The starting design was a 67-residue minibinder that laid two helices against its target, the TrpR-like protein YerC/YecD from unclassified Candidatus Peregrinibacteria.

Target sequence: MKNLLDKKQVDELCEAFLTLKTKGECRKFLRDLCTIEEIRSMAERLQVAKQVNKGVSYRVIADKTDSSTATVTRVAYWLHHGKGGYQLLLHRLKTIQHRKTA

Starting binder sequence: DEEEEEELEEEIDEIVEKFFDFFEYILEQIYERLKASGASDEEIEERFEELAEEFMESLEEFVQALQ

Co-folded model of the target and the binder:
């Protein structure tokens, strides 16, 4: 099964996300685009990724995020072996968080 | 070429996701078995952490062999 993603369509989706200016706009687009379960799953994976980046055990992460071991393991794999998206985003979120607390 | 390499990466990524779906299913079956045998939640979580480490290592080796 080759080229499961249509690159032009995926690029257009990425460009659409880049037009969003506020959290409210982003929530509207996600609610129209995705099911509730899809949004819940994406939000869960982000919280797991934040904890993986802290270097704590999978057991602690699963407890803190109320996630299964399978989910924690899956997110950890993609954070370490994926395309760098988690690492990029987590770096940017740390930068924003540091500015708020400084 | 770069297009063929990218297509291979996408195929491998999909295989990896299928392995994680299988891993999730297996953990669910093991949970039921251990719970029925009287294992505590703490014992089950500890076992799951061991299985996750083994699964991760095996998956990394498998993916490397495909490349």

All structures were computer models, and all effects on binding were predicted from them rather than measured.

The binder's first helix set Val16, Phe20, Phe23 and Leu27 along a helical stretch of the target from Thr69 to Trp78, and its second helix added Phe48, Ala52, Met56 and Leu59. Around this hydrophobic face, acidic binder residues formed salt bridges with target Lys7, Arg59, Arg74 and Lys83. Each trial mutated the best binder so far, called the reference, and was compared with it.

## Trial 1: p.Leu27Asp

All told, the p.Leu27Asp variant was predicted to bind far more weakly. Leucine had rested against target Thr69 and Ala70, whereas aspartate offered a hydrogen bond to Thr69. That bond probably could not repay the lost hydrophobic contact and the cost of drawing a charge out of water.

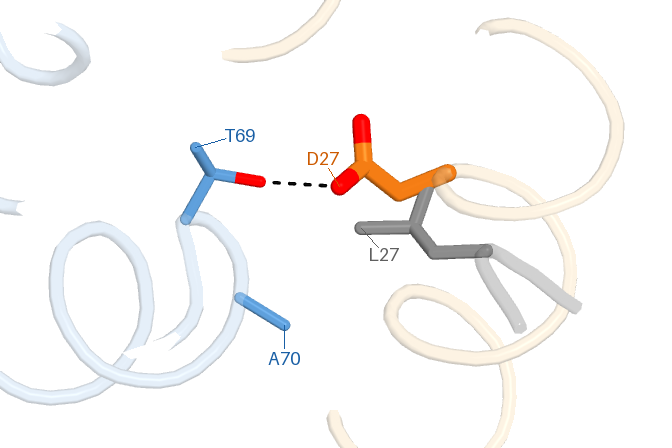
The p.Leu27Asp site, with the old side chain gray, the new one orange, and target Thr69 and Ala70 blue. Dashes in these pictures mark polar contacts in a single prediction; the text follows the consensus of the predictions, so the two can differ.

## Trial 2: p.Glu6Arg, p.Phe23Arg, p.Glu24Met

The modelled interface after p.Glu6Arg, p.Phe23Arg and p.Glu24Met was plausibly far less stable. Binder Glu6 and Glu24 had paired with target Lys7 and Arg74, while Phe23 had covered target Ala70 and Thr73. The variant could not be placed reliably, so its contacts were unknown, though adding arginines near a basic surface may have caused repulsion.

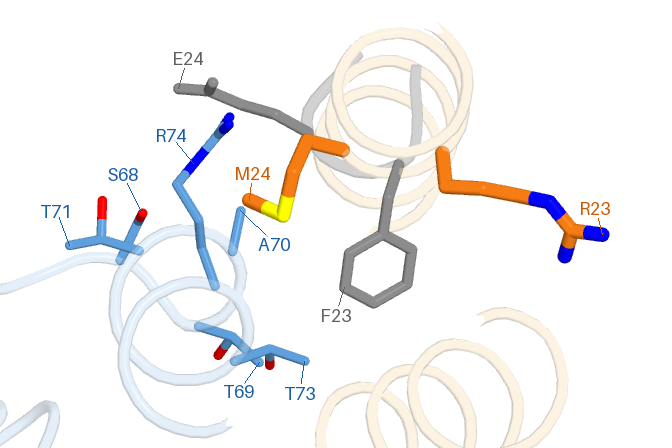
The p.Glu24Met and p.Phe23Arg mutations laid onto the reference pose, near target Ala70, Thr73 and Arg74.

## Trial 3: p.Glu14Leu, p.Phe20Leu, p.Tyr25Pro

When p.Glu14Leu, p.Phe20Leu and p.Tyr25Pro were introduced, the predicted complex was much weaker. Binder Leu14 reached target Asn3 as well as Leu4, and Leu20 kept target Arg74 but exchanged Thr73 and Tyr77 for Trp78. The binder shifted, gaining some contacts while its Phe23 left target Ala70 and Thr73. Position 25 had no lasting target contact before or after, but proline lacks the backbone amide hydrogen and may have distorted the first helix.

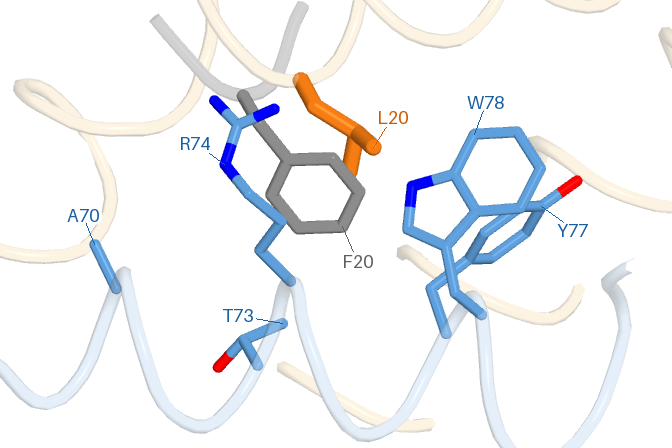
The p.Phe20Leu site among target Thr73, Arg74, Tyr77 and Trp78.

## Trial 4: p.Leu59Arg

The binder bearing p.Leu59Arg was expected to stick far worse than the reference. Leucine in the second helix had leaned on target Tyr77, and no dependable arrangement emerged with arginine. A long, charged side chain presumably fitted poorly into this hydrophobic contact.

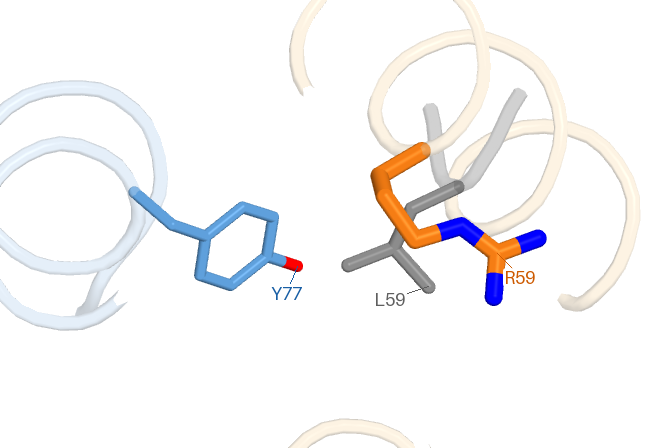
The p.Leu59Arg site beside target Tyr77.

## Trial 5: p.Glu14Leu, p.Glu17Asp, p.Glu45Ala

Overall, the variant with p.Glu14Leu, p.Glu17Asp and p.Glu45Ala was predicted to bind more strongly, and it became the reference. Binder position 14 moved its contact from target Leu4 to Asn3. The shorter Asp17 gave up a salt bridge to target Arg74 and a hydrogen bond to Trp78, while Ala45 still met target Arg59 but without a charge pair. Binder Glu7 gained contact with target Leu4, and Glu24 lost its bridge to Arg74.

These changes, mostly losses, did not explain the gain, and no single mutation could be credited.

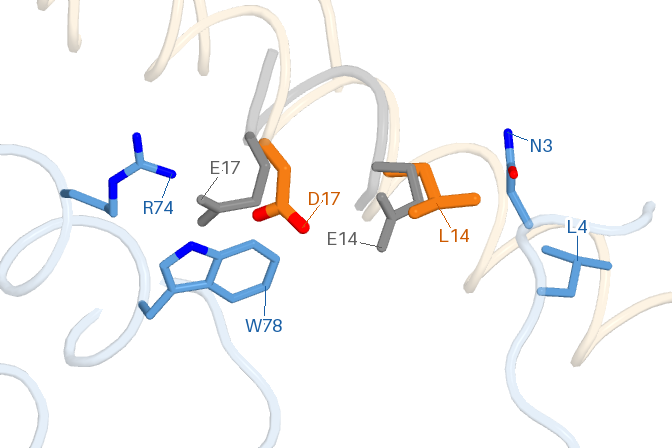
The p.Glu17Asp and p.Glu14Leu sites with target Asn3, Leu4, Arg74 and Trp78.

## Trial 6: p.Leu27Asp, p.Glu46Ile, p.Glu60Val

After p.Leu27Asp, p.Glu46Ile and p.Glu60Val, the computed interface was plausibly less stable. Binder Ile46 settled against target Arg59, and Val60 traded a hydrogen bond to target His81 for nonpolar contact spanning Tyr77 and His81. Asp27, however, only grazed target Thr69 and Ala70. Given trial 1, it was the likeliest liability.

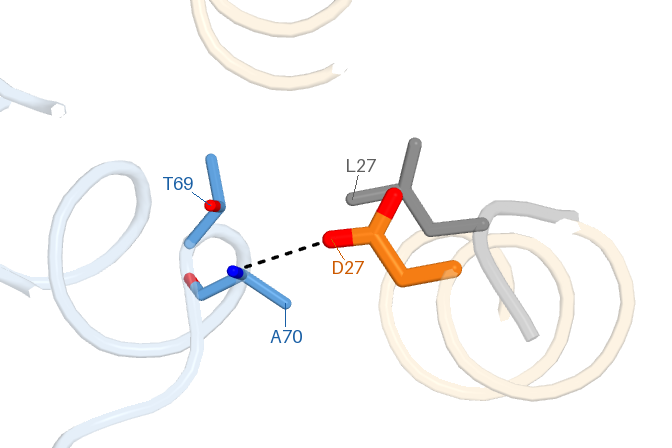
The p.Leu27Asp site next to target Thr69 and Ala70.

## Trial 7: p.Asp13Trp, p.Leu27Met, p.Glu49Ser

With p.Asp13Trp, p.Leu27Met and p.Glu49Ser in place, the modelled complex was weaker. Binder Trp13 kept target Trp78 and reached Leu5, but forfeited the salt bridge to Lys83. Met27 held target Thr69 without Ala70, and position 49 remained marginal. Either loss could have mattered, and a restored bridge from binder Asp17 to target Arg74 apparently did not compensate.

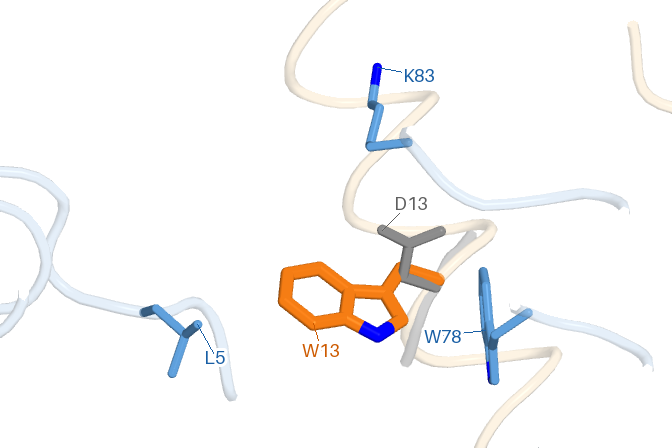
The p.Asp13Trp site with target Leu5, Trp78 and Lys83.

## Trial 8: p.Leu27Asp

The binder carrying p.Leu27Asp, now on the trial 5 background, was predicted to stick far worse than the reference. Aspartate touched target Ala70 and hydrogen-bonded to its backbone, but lost Thr69. As in trial 1, a polar bond seemed a poor substitute for leucine's nonpolar cover over these small residues.

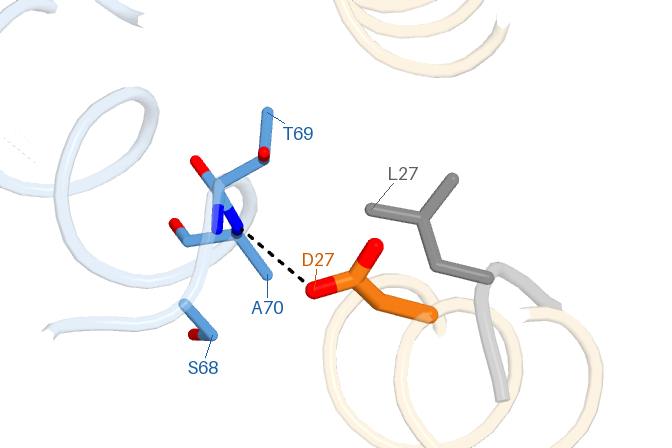
The p.Leu27Asp site facing target Ser68, Thr69 and Ala70.

## Trial 9: p.Val16Ala, p.Ala45Ser, p.Glu46Thr

Taken together, p.Val16Ala, p.Ala45Ser and p.Glu46Thr weakened predicted binding. Binder Val16 had spanned target Tyr77 and Trp78, but alanine reached only Trp78. Ser45 nearly let go of target Arg59, while Thr46 gained a hydrogen bond to it. Reduced cover of the aromatic pair was a reasonable explanation, though it was not tested alone.

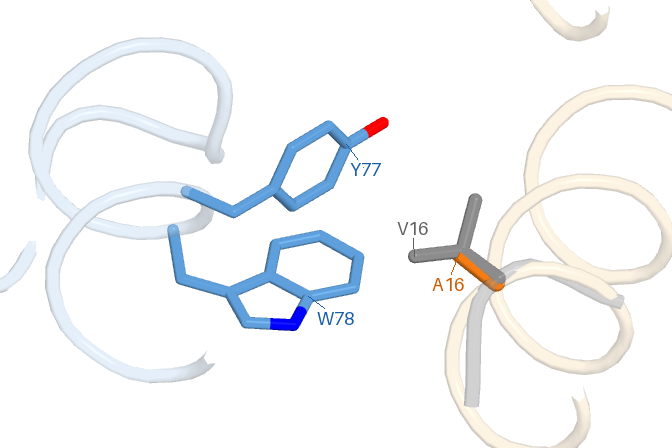
The p.Val16Ala site against target Tyr77 and Trp78.

## Trial 10: p.Glu60Val

The predicted interface after p.Glu60Val was plausibly more stable, and this variant became the reference. Glutamate had touched and hydrogen-bonded to target His81. Valine lost the bond but lay against both His81 and Tyr77, probably extending the hydrophobic face. The same mutation had been part of the unsuccessful trial 6, a reminder that a combination can hide a useful change.

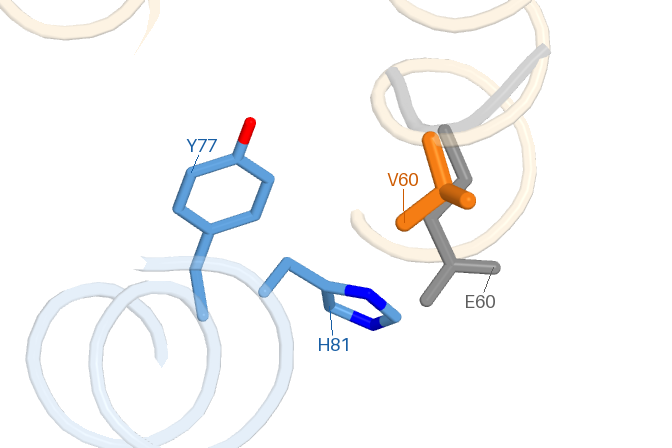
The p.Glu60Val site with target Tyr77 and His81.

## Trial 11: p.Glu28Lys

When p.Glu28Lys was introduced, the complex was predicted to be about as tight, and the mutation was not kept. Neither side chain engaged the target steadily, which probably explained why even a charge reversal mattered so little.

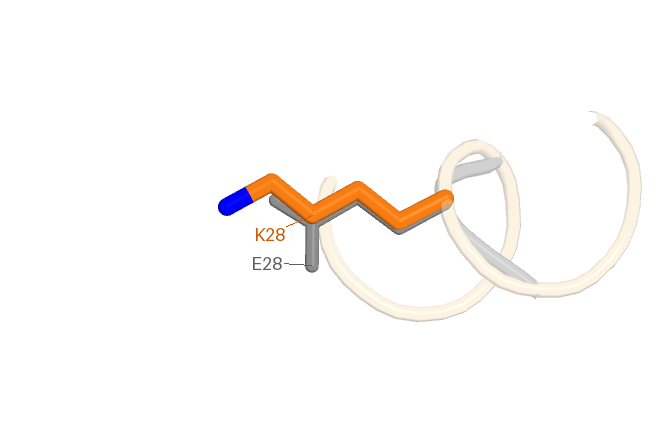
The p.Glu28Lys site, with no target residue near enough to draw.

## Trial 12: p.Glu11Leu, p.Phe48Lys, p.Met56Leu

The binder bearing p.Glu11Leu, p.Phe48Lys and p.Met56Leu was expected to stick less well than the reference. Leu11 found target Met1, and Lys48 still met target Thr69, although with a charged chain in place of a ring. Leu56 retained target Thr73 and Tyr77 but exchanged Ala76 for Tyr58. Either the charge beside Thr69 or the altered fit at position 56 might have been responsible.

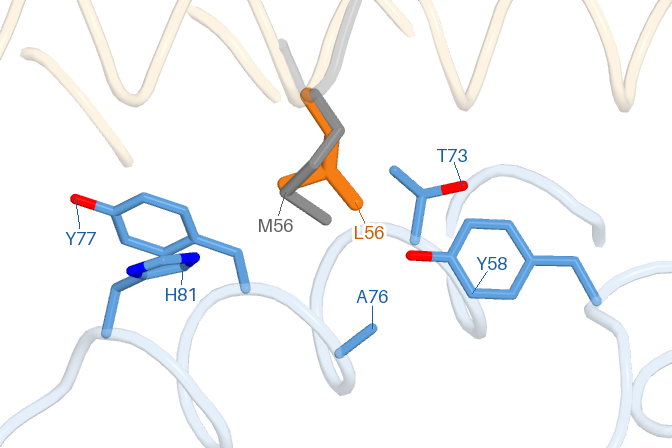
The p.Met56Leu site among target Tyr58, Thr73, Ala76 and Tyr77.

## Trial 13: p.Leu27Asp, p.Glu46Ile, p.Met56Leu

All told, the variant with p.Leu27Asp, p.Glu46Ile and p.Met56Leu was computed to bind far more weakly. Asp27 scarcely reached target Thr69 and Ala70, and Leu56 again swapped target Ala76 for Tyr58. Ile46 contacted target Arg59, and binder Glu49 gained hydrogen bonds to the backbone of target Tyr58 and Arg59. Asp27 remained the chief suspect, having been so costly alone.

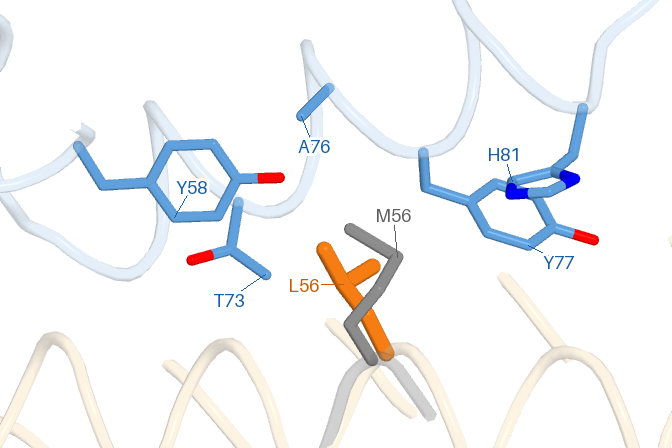
The p.Met56Leu site with target Tyr58, Thr73, Ala76, Tyr77 and His81.

## Trial 14: p.Asp21Gly

Following p.Asp21Gly, the modelled interface was plausibly less stable. Glycine removed a salt bridge to target Arg74, although binder Asp17 formed one in its stead. That replacement may have been inferior, or glycine's flexibility may have loosened the first helix.

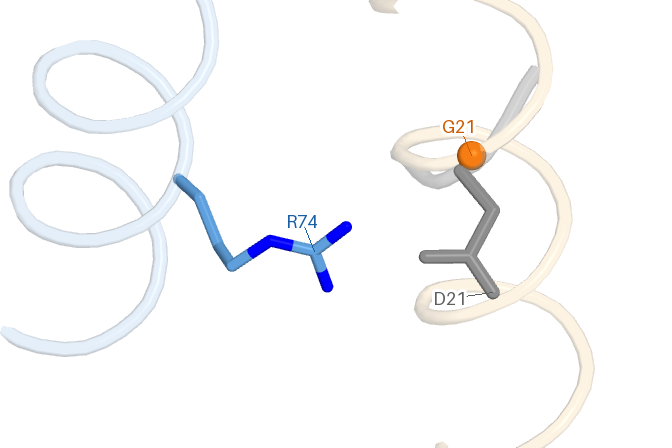
The p.Asp21Gly site beside target Arg74.

## Trial 15: p.Phe20Trp, p.Phe48Leu, p.Glu49Tyr

Once p.Phe20Trp, p.Phe48Leu and p.Glu49Tyr were introduced, the predicted complex was weaker. Binder positions 20 and 48 kept their partners. Tyr49 lay against target Tyr58, Arg59, Thr69 and Thr73 and hydrogen-bonded to the Tyr58 backbone, while binder Asp17 and Glu24 bridged to target Arg74. However, binder Phe23 lost target Ala70 and Thr73, and Leu14 lost target Asn3. The larger rings may have crowded Phe23 away, so that new contacts came at the expense of a better fit.

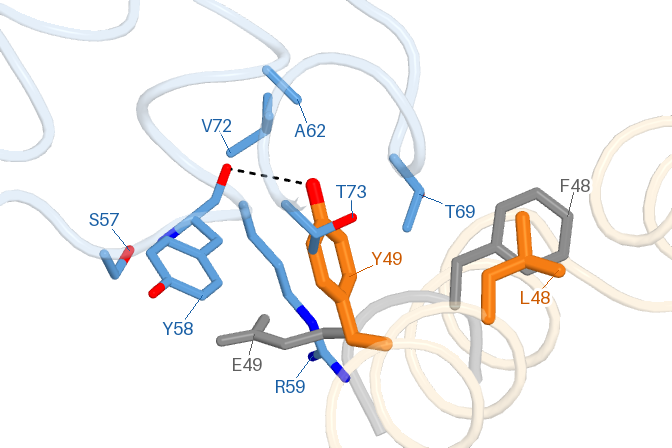
The p.Glu49Tyr and p.Phe48Leu sites near target Tyr58, Arg59, Thr69 and Thr73.

## Trial 16: p.Glu3Leu

The binder with p.Glu3Leu was predicted to stick about as well as the reference, which was retained. Near the start of the first helix, neither side chain made sustained contact with the target, so the added hydrophobicity presumably had nothing to act on.

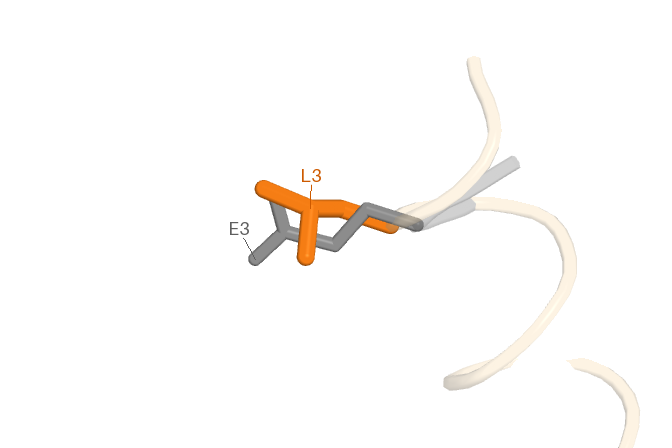
The p.Glu3Leu site, with no target residue close enough to show.

## What the predictions favored

The best design came from trial 10 and carried p.Glu14Leu, p.Glu17Asp, p.Glu45Ala and p.Glu60Val. Its interface was modelled with confidence, and it was predicted to bind better than the starting design.

Final binder sequence: DEEEEEELEEEIDLIVDKFFDFFEYILEQIYERLKASGASDEEIAERFEELAEEFMESLVEFVQALQ

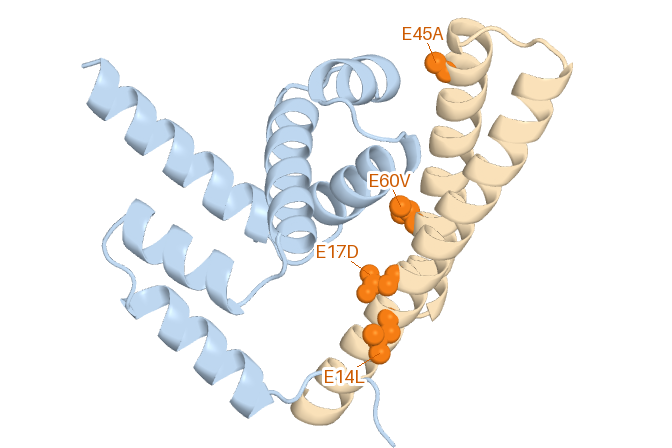
The final complex, with the target pale blue, the binder pale orange, and side chains that differ from the start as orange spheres.

The predictions favored a continuous hydrophobic face along the target from Thr69 to His81. Single mutations gave the clearest support, for binder Leu27 over target Thr69 and Ala70, Leu59 against target Tyr77, and Val60 across target Tyr77 and His81. Aliphatic Val16, aromatic Phe20, Phe23 and Phe48, and flexible Met56 also appeared worth keeping in the binder, though they were changed only in combinations. Its Ala52 shared that face but went untested.

At the rim, the favored binder had acidic side chains facing basic target residues: Asp21 with Arg74 and, less certainly, Asp13 with Lys83 and Glu6 with Lys7. Not every salt bridge was needed, since binder Leu14, Asp17 and Ala45 were preferred as a group despite losing some.

Above all, the predictions argued against aspartate at binder position 27 and arginine at 59, and also against glycine at 21. More tentatively, they discouraged other charges on the hydrophobic face, proline within the first helix, and side chains too small to reach the target's aromatic rings or so bulky that they displaced a neighbor.